Researcher: The target is an HPt domain-containing protein from Paenibacillus.

Target sequence: MAHSDDEYNEKLKRIIRQAQTLFLQDAASRMSEVEAGLRQWTEHELSFDETVDLIHRHVHALKGVALTIQYDDIDLVCKQILERVHTVEEDRSTGEGYDDAAEHHEMSEFASELGLLKQLLGQYG

Starting nanobody: QVKLEESGGGLVQAGGSLRLSCAASGRTRYVFAMGWFRQTPGKERELVAAILLGNGNTHYADSVKGRFTISRDNAKSTVYLQMNSLKPEDTAVYYCAAGVIIDSLDYWGPGTQVTVSS

In silico complex, binder last:
């Protein structure tokens, strides 16, 4: 039974490493899209709400996988970003819109969190 | 859109100090991160120090921690790099960079030479 346990553990490690490789490739693509969206927002080609929706979609996708492939730090940062998304979405749904200064502040905070996420992803790649 | 100009470089003896400045002009409203990179011939640019303009949080390369300090003046759209206890290995062209996130390469200054002699 000791050989079976070692064999199963090695198979699991190999599967996780393969999933991590695919995840990092997908994450690089998603981060590129988010960065393009941030740039479009600065050029007034994307609204604040559209940019937050873009961040939401890509970060949610990354969080959905990160923990299962043992990237706990990625999962944590994704959670922080999604909590900010939910706060913005709650404010939007209550009719309390964001003025220009509040949008600028929130996007600055998103940019800080996304920058940390990008750094963490780069450490694994 | 955003223009960056460095100043304060030059020649200094080992152990000395220099203060670099980077003034940003243009559409600086959407610049949320600024930093200093350096490059020696034949090597890729490396991050030296970065600052988040919204909250003032800083990041430093290990090779400069305790010797270099990055700071900001948001009213002047300017960041500074105080370089103390300079070593010959700090010799490089120092570039200011700015963007929306850390490690963004959207805007770069022309660079300023720092030379540290033995």
């Amino acid at each position: 039974m000791a050989h079976s346990d070692d064999e199963y553990n090695e198979k699991l490690k190999r599967i996780i490493r393969q999933a991590q490789t695919l995840f990092l490739q997908d994450a690089a693509s998603r981060m590129s899209e988010v960065e393009a969206g941030l740039r479009q927002w600065t050029e007034h080609e994307l609204s604040f709400d559209e940019t937050v929706d873009l961040i939401h979609r890509h970060v949610h996708a990354l969080k959905g996988v990160a923990l299962t492939i043992q990237y706990d730090d990625i999962d944590l940062v994704c959670k922080q970003i999604l909590e900010r998304v939910h706060t913005v979405e709650e404010d939007r749904s209550t009719g309390e819109g964001y003025d220009d200064a509040a949008e600028h502040h929130e996007m600055s905070e998103f940019a800080s969190e996304l920058g940390l996420l990008k750094q963490l992803l780069g450490q694994y790649g | 859109q955003v223009k960056l100009e460095e100043s304060g470089g030059g020649l200094v003896q080992a152990g000395g100090s220099l203060r670099l400045s980077c003034a940003a002009s243009g559409r600086t409203r959407y610049v949320f991160a600024m930093g200093w990179f350096r490059q020696t011939p034949g090597k890729e640019r490396e991050l030296v120090a970065a600052i988040l303009l919204g909250n003032g949080n800083t990041h430093y390369a290990d090779s400069v921690k305790g010797r270099f300090t990055i700071s900001r003046d948001n009213a002047k759209s300017t960041v500074y790099l105080q370089m103390n206890s300079l070593k010959p290995e700090d010799t490089a062209v120092y570039y200011c960079a700015a963007g929306v996130i850390i490690d963004s390469l959207d805007y770069w200054g022309p660079g300023t030479q720092v030379t540290v002699s033995s």

Modeller: All structures and binding effects here are computed predictions rather than experimental measurements.

Researcher: Numbering sequentially along each chain, what about leucine in place of the nanobody's Arg27, in CDR1, which brushes target Thr42 and His44?

Modeller: That mutant ranks far lower and has no reliable pose. Such light contacts don't explain the loss.

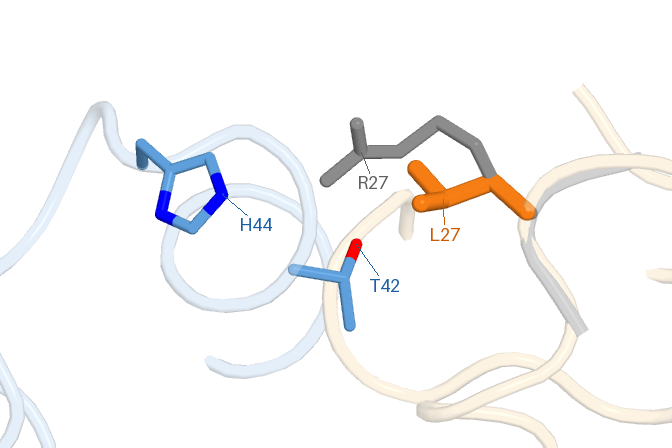
Leucine replacing Arg27, overlaid on the parent's pose near target Thr42 and His44, with old side chains gray, new ones orange and target residues blue. Dashes in these pictures mark polar contacts in a single prediction; the description keeps to bonds found in a majority of the models.

Researcher: What about proline for Phe32, phenylalanine for Gly54 and proline for Ile102? Phe32, in CDR1, lies against target Trp41, His104, Met107, Ser108 and Ala111. Gly54 in CDR2 and Ile102 in CDR3 graze target Ser108 and Gln119, respectively.

Modeller: It is predicted to bind worse, with uncertain placement. Losing the broad aromatic contact may matter, but so may stiffening two loops with proline.

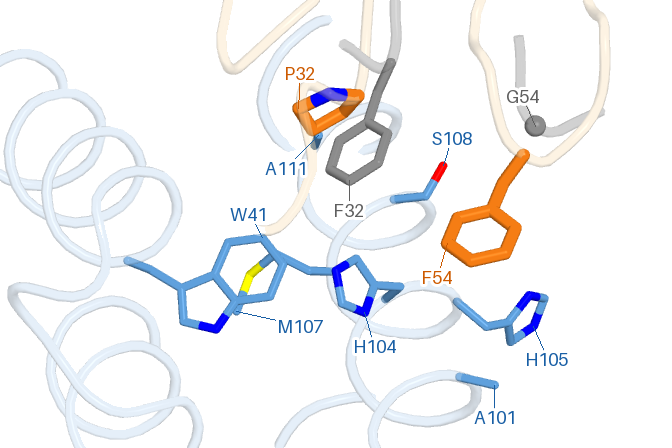
Proline at 32 and phenylalanine at 54, with target Trp41, His104, Met107 and Ser108.

Researcher: Take serine for Arg29, tryptophan for Tyr30 and leucine for Ile101. Arg29 forms a salt bridge with target Asp100, and both rests on and makes a backbone hydrogen bond to target His104. Tyr30 contacts target Trp41, Thr42 and His104; Ile101 contacts target Glu35 and Ala111.

Modeller: These are expected to reduce affinity greatly, and no clear pose emerges. Serine cannot keep the salt bridge, though any of the three could be responsible.

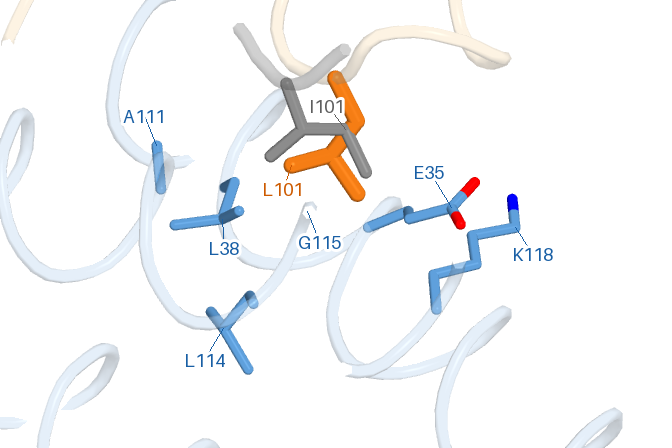
Leucine replacing Ile101, with target Glu35, Leu38 and Ala111.

Researcher: And lysine for Arg29, threonine for Val100 and aspartate for Ile102? Val100, in CDR3, sits against target Leu38.

Modeller: The mutant ranks much lower, without a dependable pose. Lysine preserves the charge, but the other mutations make CDR3 more polar, which may weaken its hydrophobic packing.

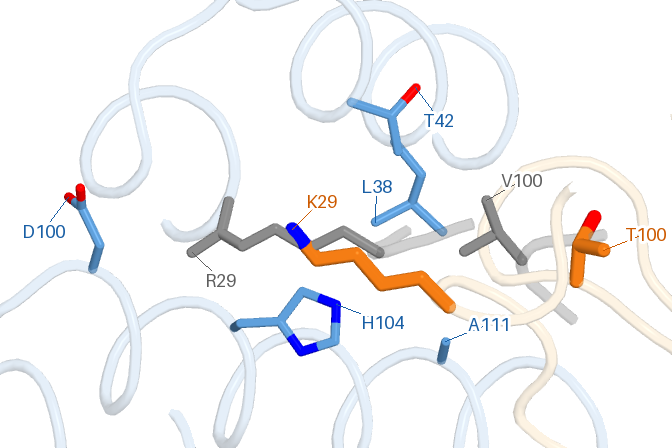
Lysine at 29 and threonine at 100, with target Leu38, Asp100 and His104.

Researcher: How about threonine for Tyr30, serine for Gly54 and leucine for Tyr107, a CDR3 residue with no consistent target contact?

Modeller: It is predicted to bind far more weakly, and its position is unresolved. Two aromatic rings go at once, including the one against target Trp41, so I can't single out a cause.

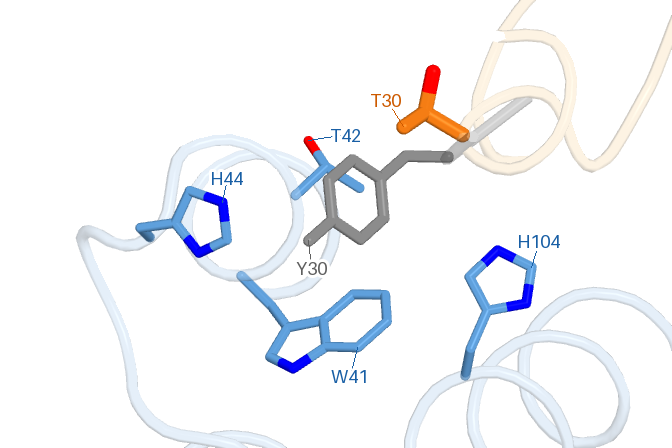
Threonine replacing Tyr30, with target Trp41, Thr42, His44 and His104.

Researcher: Suppose tyrosine replaces Arg29, methionine replaces Phe32 and proline replaces Asp103, which grazes target Lys118 from CDR3.

Modeller: That combination ranks lower, with no trustworthy pose. Flexible methionine may fill the ring's space poorly, but its effect isn't separable from the others.

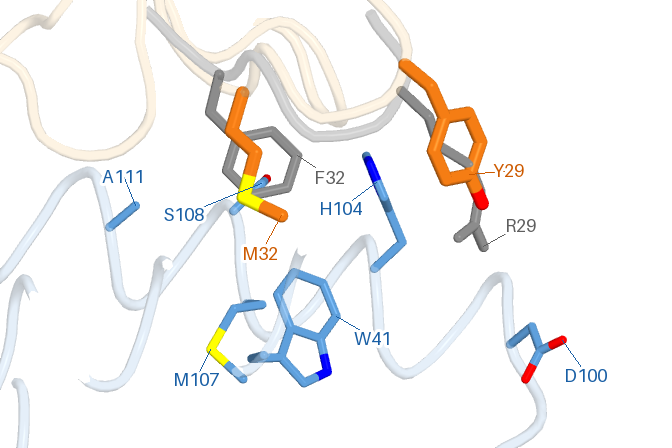
Methionine at 32 and tyrosine at 29, with target Trp41, Asp100, His104 and Met107.

Researcher: What of asparagine for Arg29, with phenylalanine for Val100 and serine for Ile101, the pair touching target Leu38, Glu35 and Ala111?

Modeller: Binding is predicted to be worse, and the pose is uncertain. Enlarging one hydrophobic residue while shrinking its neighbour could spoil the fit, and the salt bridge to target Asp100 is also impossible.

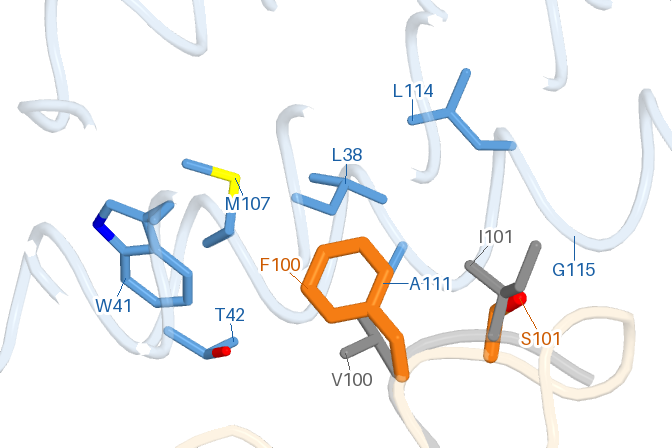
Phenylalanine at 100 and serine at 101, overlaid on the parent's pose near target Leu38 and Ala111.

Researcher: And serine for Arg29, arginine for Tyr30 and leucine for Val100, which face target Asp100, Trp41 and Leu38, respectively?

Modeller: They are expected to reduce affinity, and no reliable arrangement appears. A charge may suit the surface around target Trp41 poorly, though this mutant doesn't isolate that. The starting nanobody remains the parent sequence.

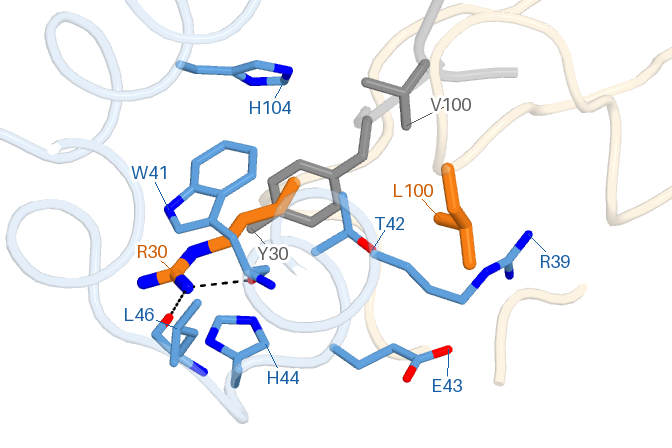
Arginine at 30 and leucine at 100, with target Trp41, Thr42 and His104.

Researcher: Consider tyrosine for Arg29, glutamate for Leu52 and tyrosine for Asp106. Leu52, in CDR2, rests on target Ser112, and Asp106, in CDR3, forms a salt bridge with target Arg39.

Modeller: This mutant is predicted to bind far more tightly and becomes the parent sequence. Tyr29 keeps both interactions with target His104 and hydrogen-bonds to the backbone of target Asp100. Glu52 adds a hydrogen bond to target Ser112, and Tyr106 lies against target Arg39. Ile101 shifts from target Glu35 and Ala111 to Leu38 and Leu114.

Ring packing and new hydrogen bonds plausibly outweigh the two lost salt bridges. No single mutation earns the credit, and Tyr29 also appeared in a lower-ranking mutant.

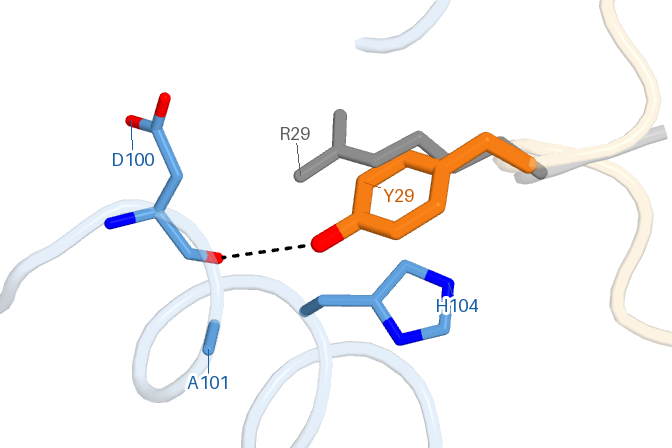
Tyrosine replacing Arg29, with target Asp100, Ala101 and His104.

Researcher: What does leucine in place of His59 do? That CDR2 histidine only skims target Gln119.

Modeller: It ranks higher and is carried forward. Leucine also just skims target Gln119, while the nanobody's Asp103 loses packing against target Lys118, so the contacts leave the gain unexplained.

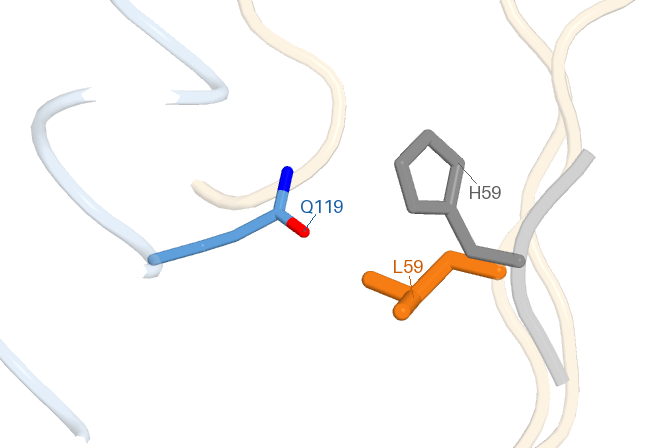
Leucine replacing His59, with target Gln119.

Researcher: And threonine in place of Tyr30 alone? The ring now covers target Trp41, Thr42 and His44.

Modeller: The mutant is predicted to bind much worse. Threonine reaches only target Thr42, although Asp103 regains its packing on target Lys118. A short side chain probably cannot span this patch.

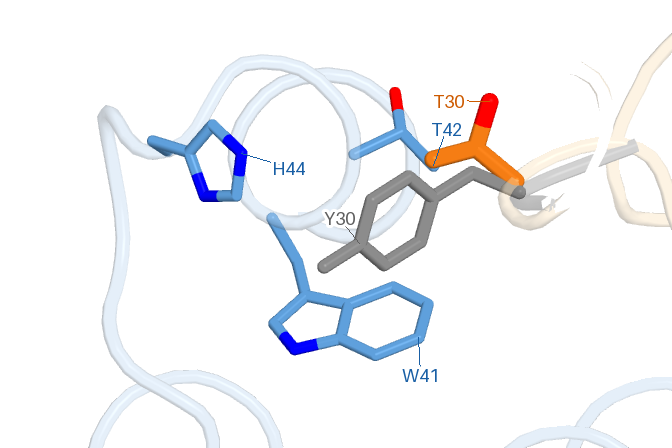
Threonine replacing Tyr30, with target Trp41, Thr42 and His44.

Researcher: What about histidine in place of Tyr106, which lies against target Arg39?

Modeller: It ranks lower. Histidine still contacts target Arg39, and Tyr30 gains a hydrogen bond to target His44. Tyrosine's larger, electron-rich ring may simply be a better partner for arginine.

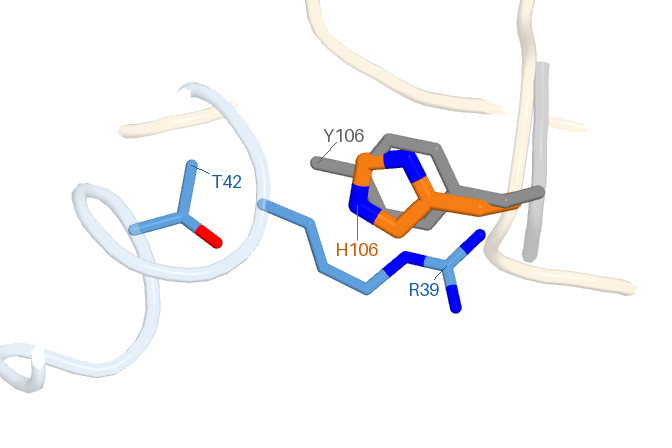
Histidine replacing Tyr106, with target Arg39 and Thr42.

Researcher: And glycine in place of Tyr29, which rests on target His104 and bonds to it through the backbone?

Modeller: That is expected to reduce affinity sharply, leaving no dependable pose. Glycine retains the backbone but offers no side chain for packing, and it may loosen CDR1.

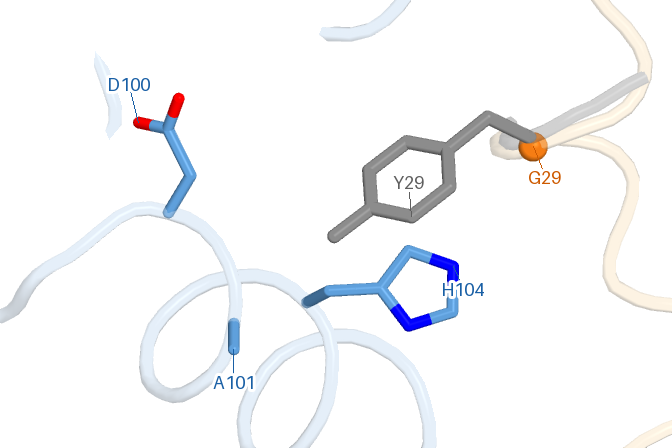
Glycine replacing Tyr29, overlaid on the parent's pose near target Asp100 and His104.

Researcher: How does isoleucine in place of Tyr30 fare against target Trp41, Thr42 and His44?

Modeller: It ranks far lower, with unresolved placement. Together with threonine, this suggests that the site wants tyrosine's reach and flat shape, beyond mere hydrophobicity.

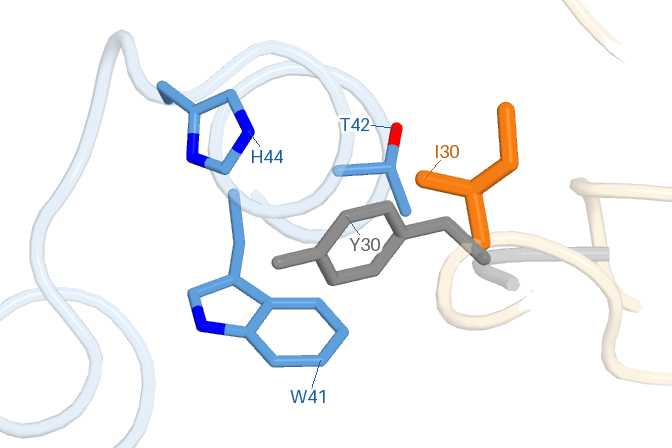
Isoleucine replacing Tyr30, with target Trp41, Thr42 and His44.

Researcher: What about valine in place of Tyr107, which now brushes target Arg39 and Glu43?

Modeller: The mutant is predicted to bind far more weakly and has no clear pose. Those faint contacts don't account for it; perhaps the ring supports the shape of CDR3.

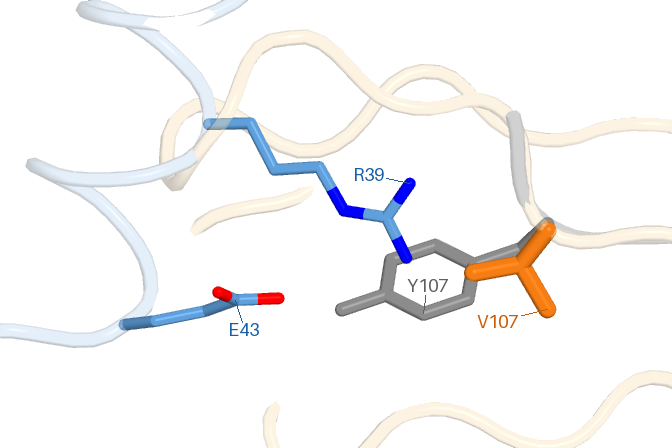
Valine replacing Tyr107, overlaid on the parent's pose near target Arg39 and Glu43.

Researcher: And valine in place of Asp103, which has a backbone hydrogen bond to target Lys118?

Modeller: This is expected to enhance affinity, and it joins the parent sequence. The hydrogen bond gives way to packing against target Lys118 and Gln119. Both have nonpolar stretches behind their polar tips, which probably suit valine.

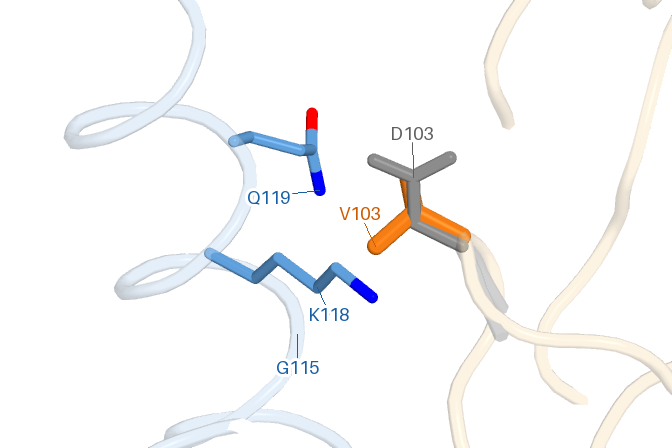
Valine replacing Asp103, with target Gly115, Lys118 and Gln119.

Researcher: Take tyrosine for Phe32, threonine for Glu52 and glutamate for Ser104. Phe32 now contacts target Trp41, His104, Met107 and Ser108. Glu52 hydrogen-bonds to target Ser112, and the nanobody's Ser104, in CDR3, to target Glu35.

Modeller: It is predicted to bind far worse, without a trustworthy pose. The new glutamate could repel target Glu35, the added hydroxyl could crowd position 32, or threonine could fall short of target Ser112.

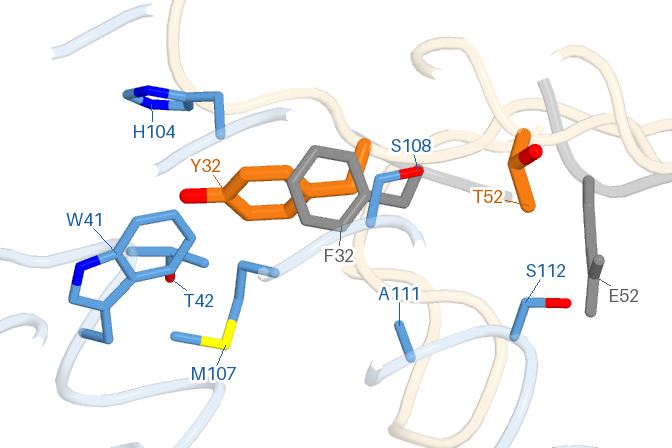
Tyrosine at 32 and threonine at 52, with target Trp41, His104, Met107 and Ser112.

Researcher: What about arginine in place of Phe32 alone, against target Trp41, His104, Met107 and Ser108?

Modeller: That ranks much lower, and its placement is uncertain. A flexible, charged side chain is probably a poor substitute for a nonpolar ring on this patch.

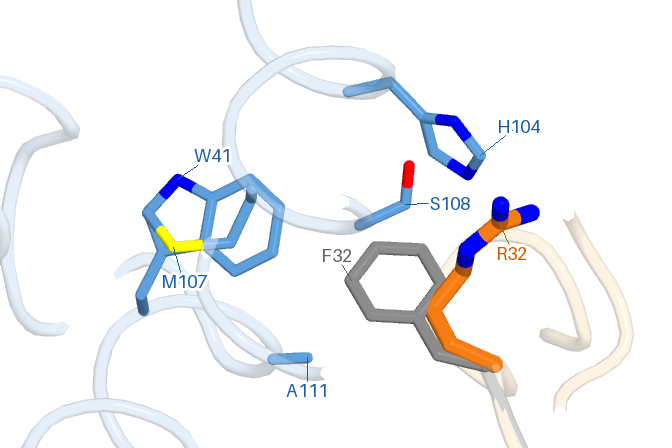
Arginine replacing Phe32, overlaid on the parent's pose near target Trp41, His104 and Met107.

Researcher: Which design comes out best overall?

Modeller: The one carrying Tyr29, Glu52, Leu59, Val103 and Tyr106. It ranks far higher than the start, and its interface is confidently predicted.

Final nanobody: QVKLEESGGGLVQAGGSLRLSCAASGRTYYVFAMGWFRQTPGKERELVAAIELGNGNTLYADSVKGRFTISRDNAKSTVYLQMNSLKPEDTAVYYCAAGVIIVSLYYWGPGTQVTVSS

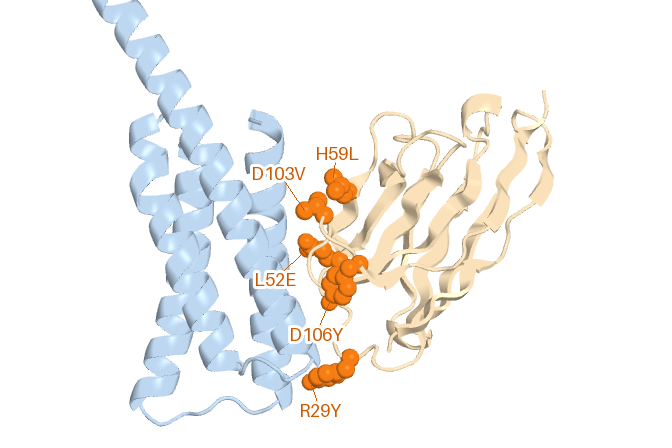
The final complex, target pale blue and nanobody pale orange, with side chains that differ from the start as orange spheres.

Researcher: What does this target want from a binder?

Modeller: The predictions favor aromatic rings on its mostly helical surface: Tyr29 on target His104, Tyr30 across target Trp41, Thr42 and His44, Phe32 against target Trp41, His104 and Met107, and Tyr106 on target Arg39.

They also favor aliphatic side chains, with Val103 against target Lys118 and Gln119, and Leu59 now resting on Gln119. Val100 and Ile101 meet target Leu38, though neither is changed alone. Polar partners complete the modelled interface: Glu52 and Asn55 hydrogen-bond to target Ser112, Ser104 to target Glu35, and Arg27 to target His44.

The predictions argue against stripping the rings from nanobody positions 29 and 30, putting arginine at 32, or shrinking Tyr106 to histidine. They also favor keeping Arg27 and Tyr107, whose replacement costs far more than their light contacts suggest.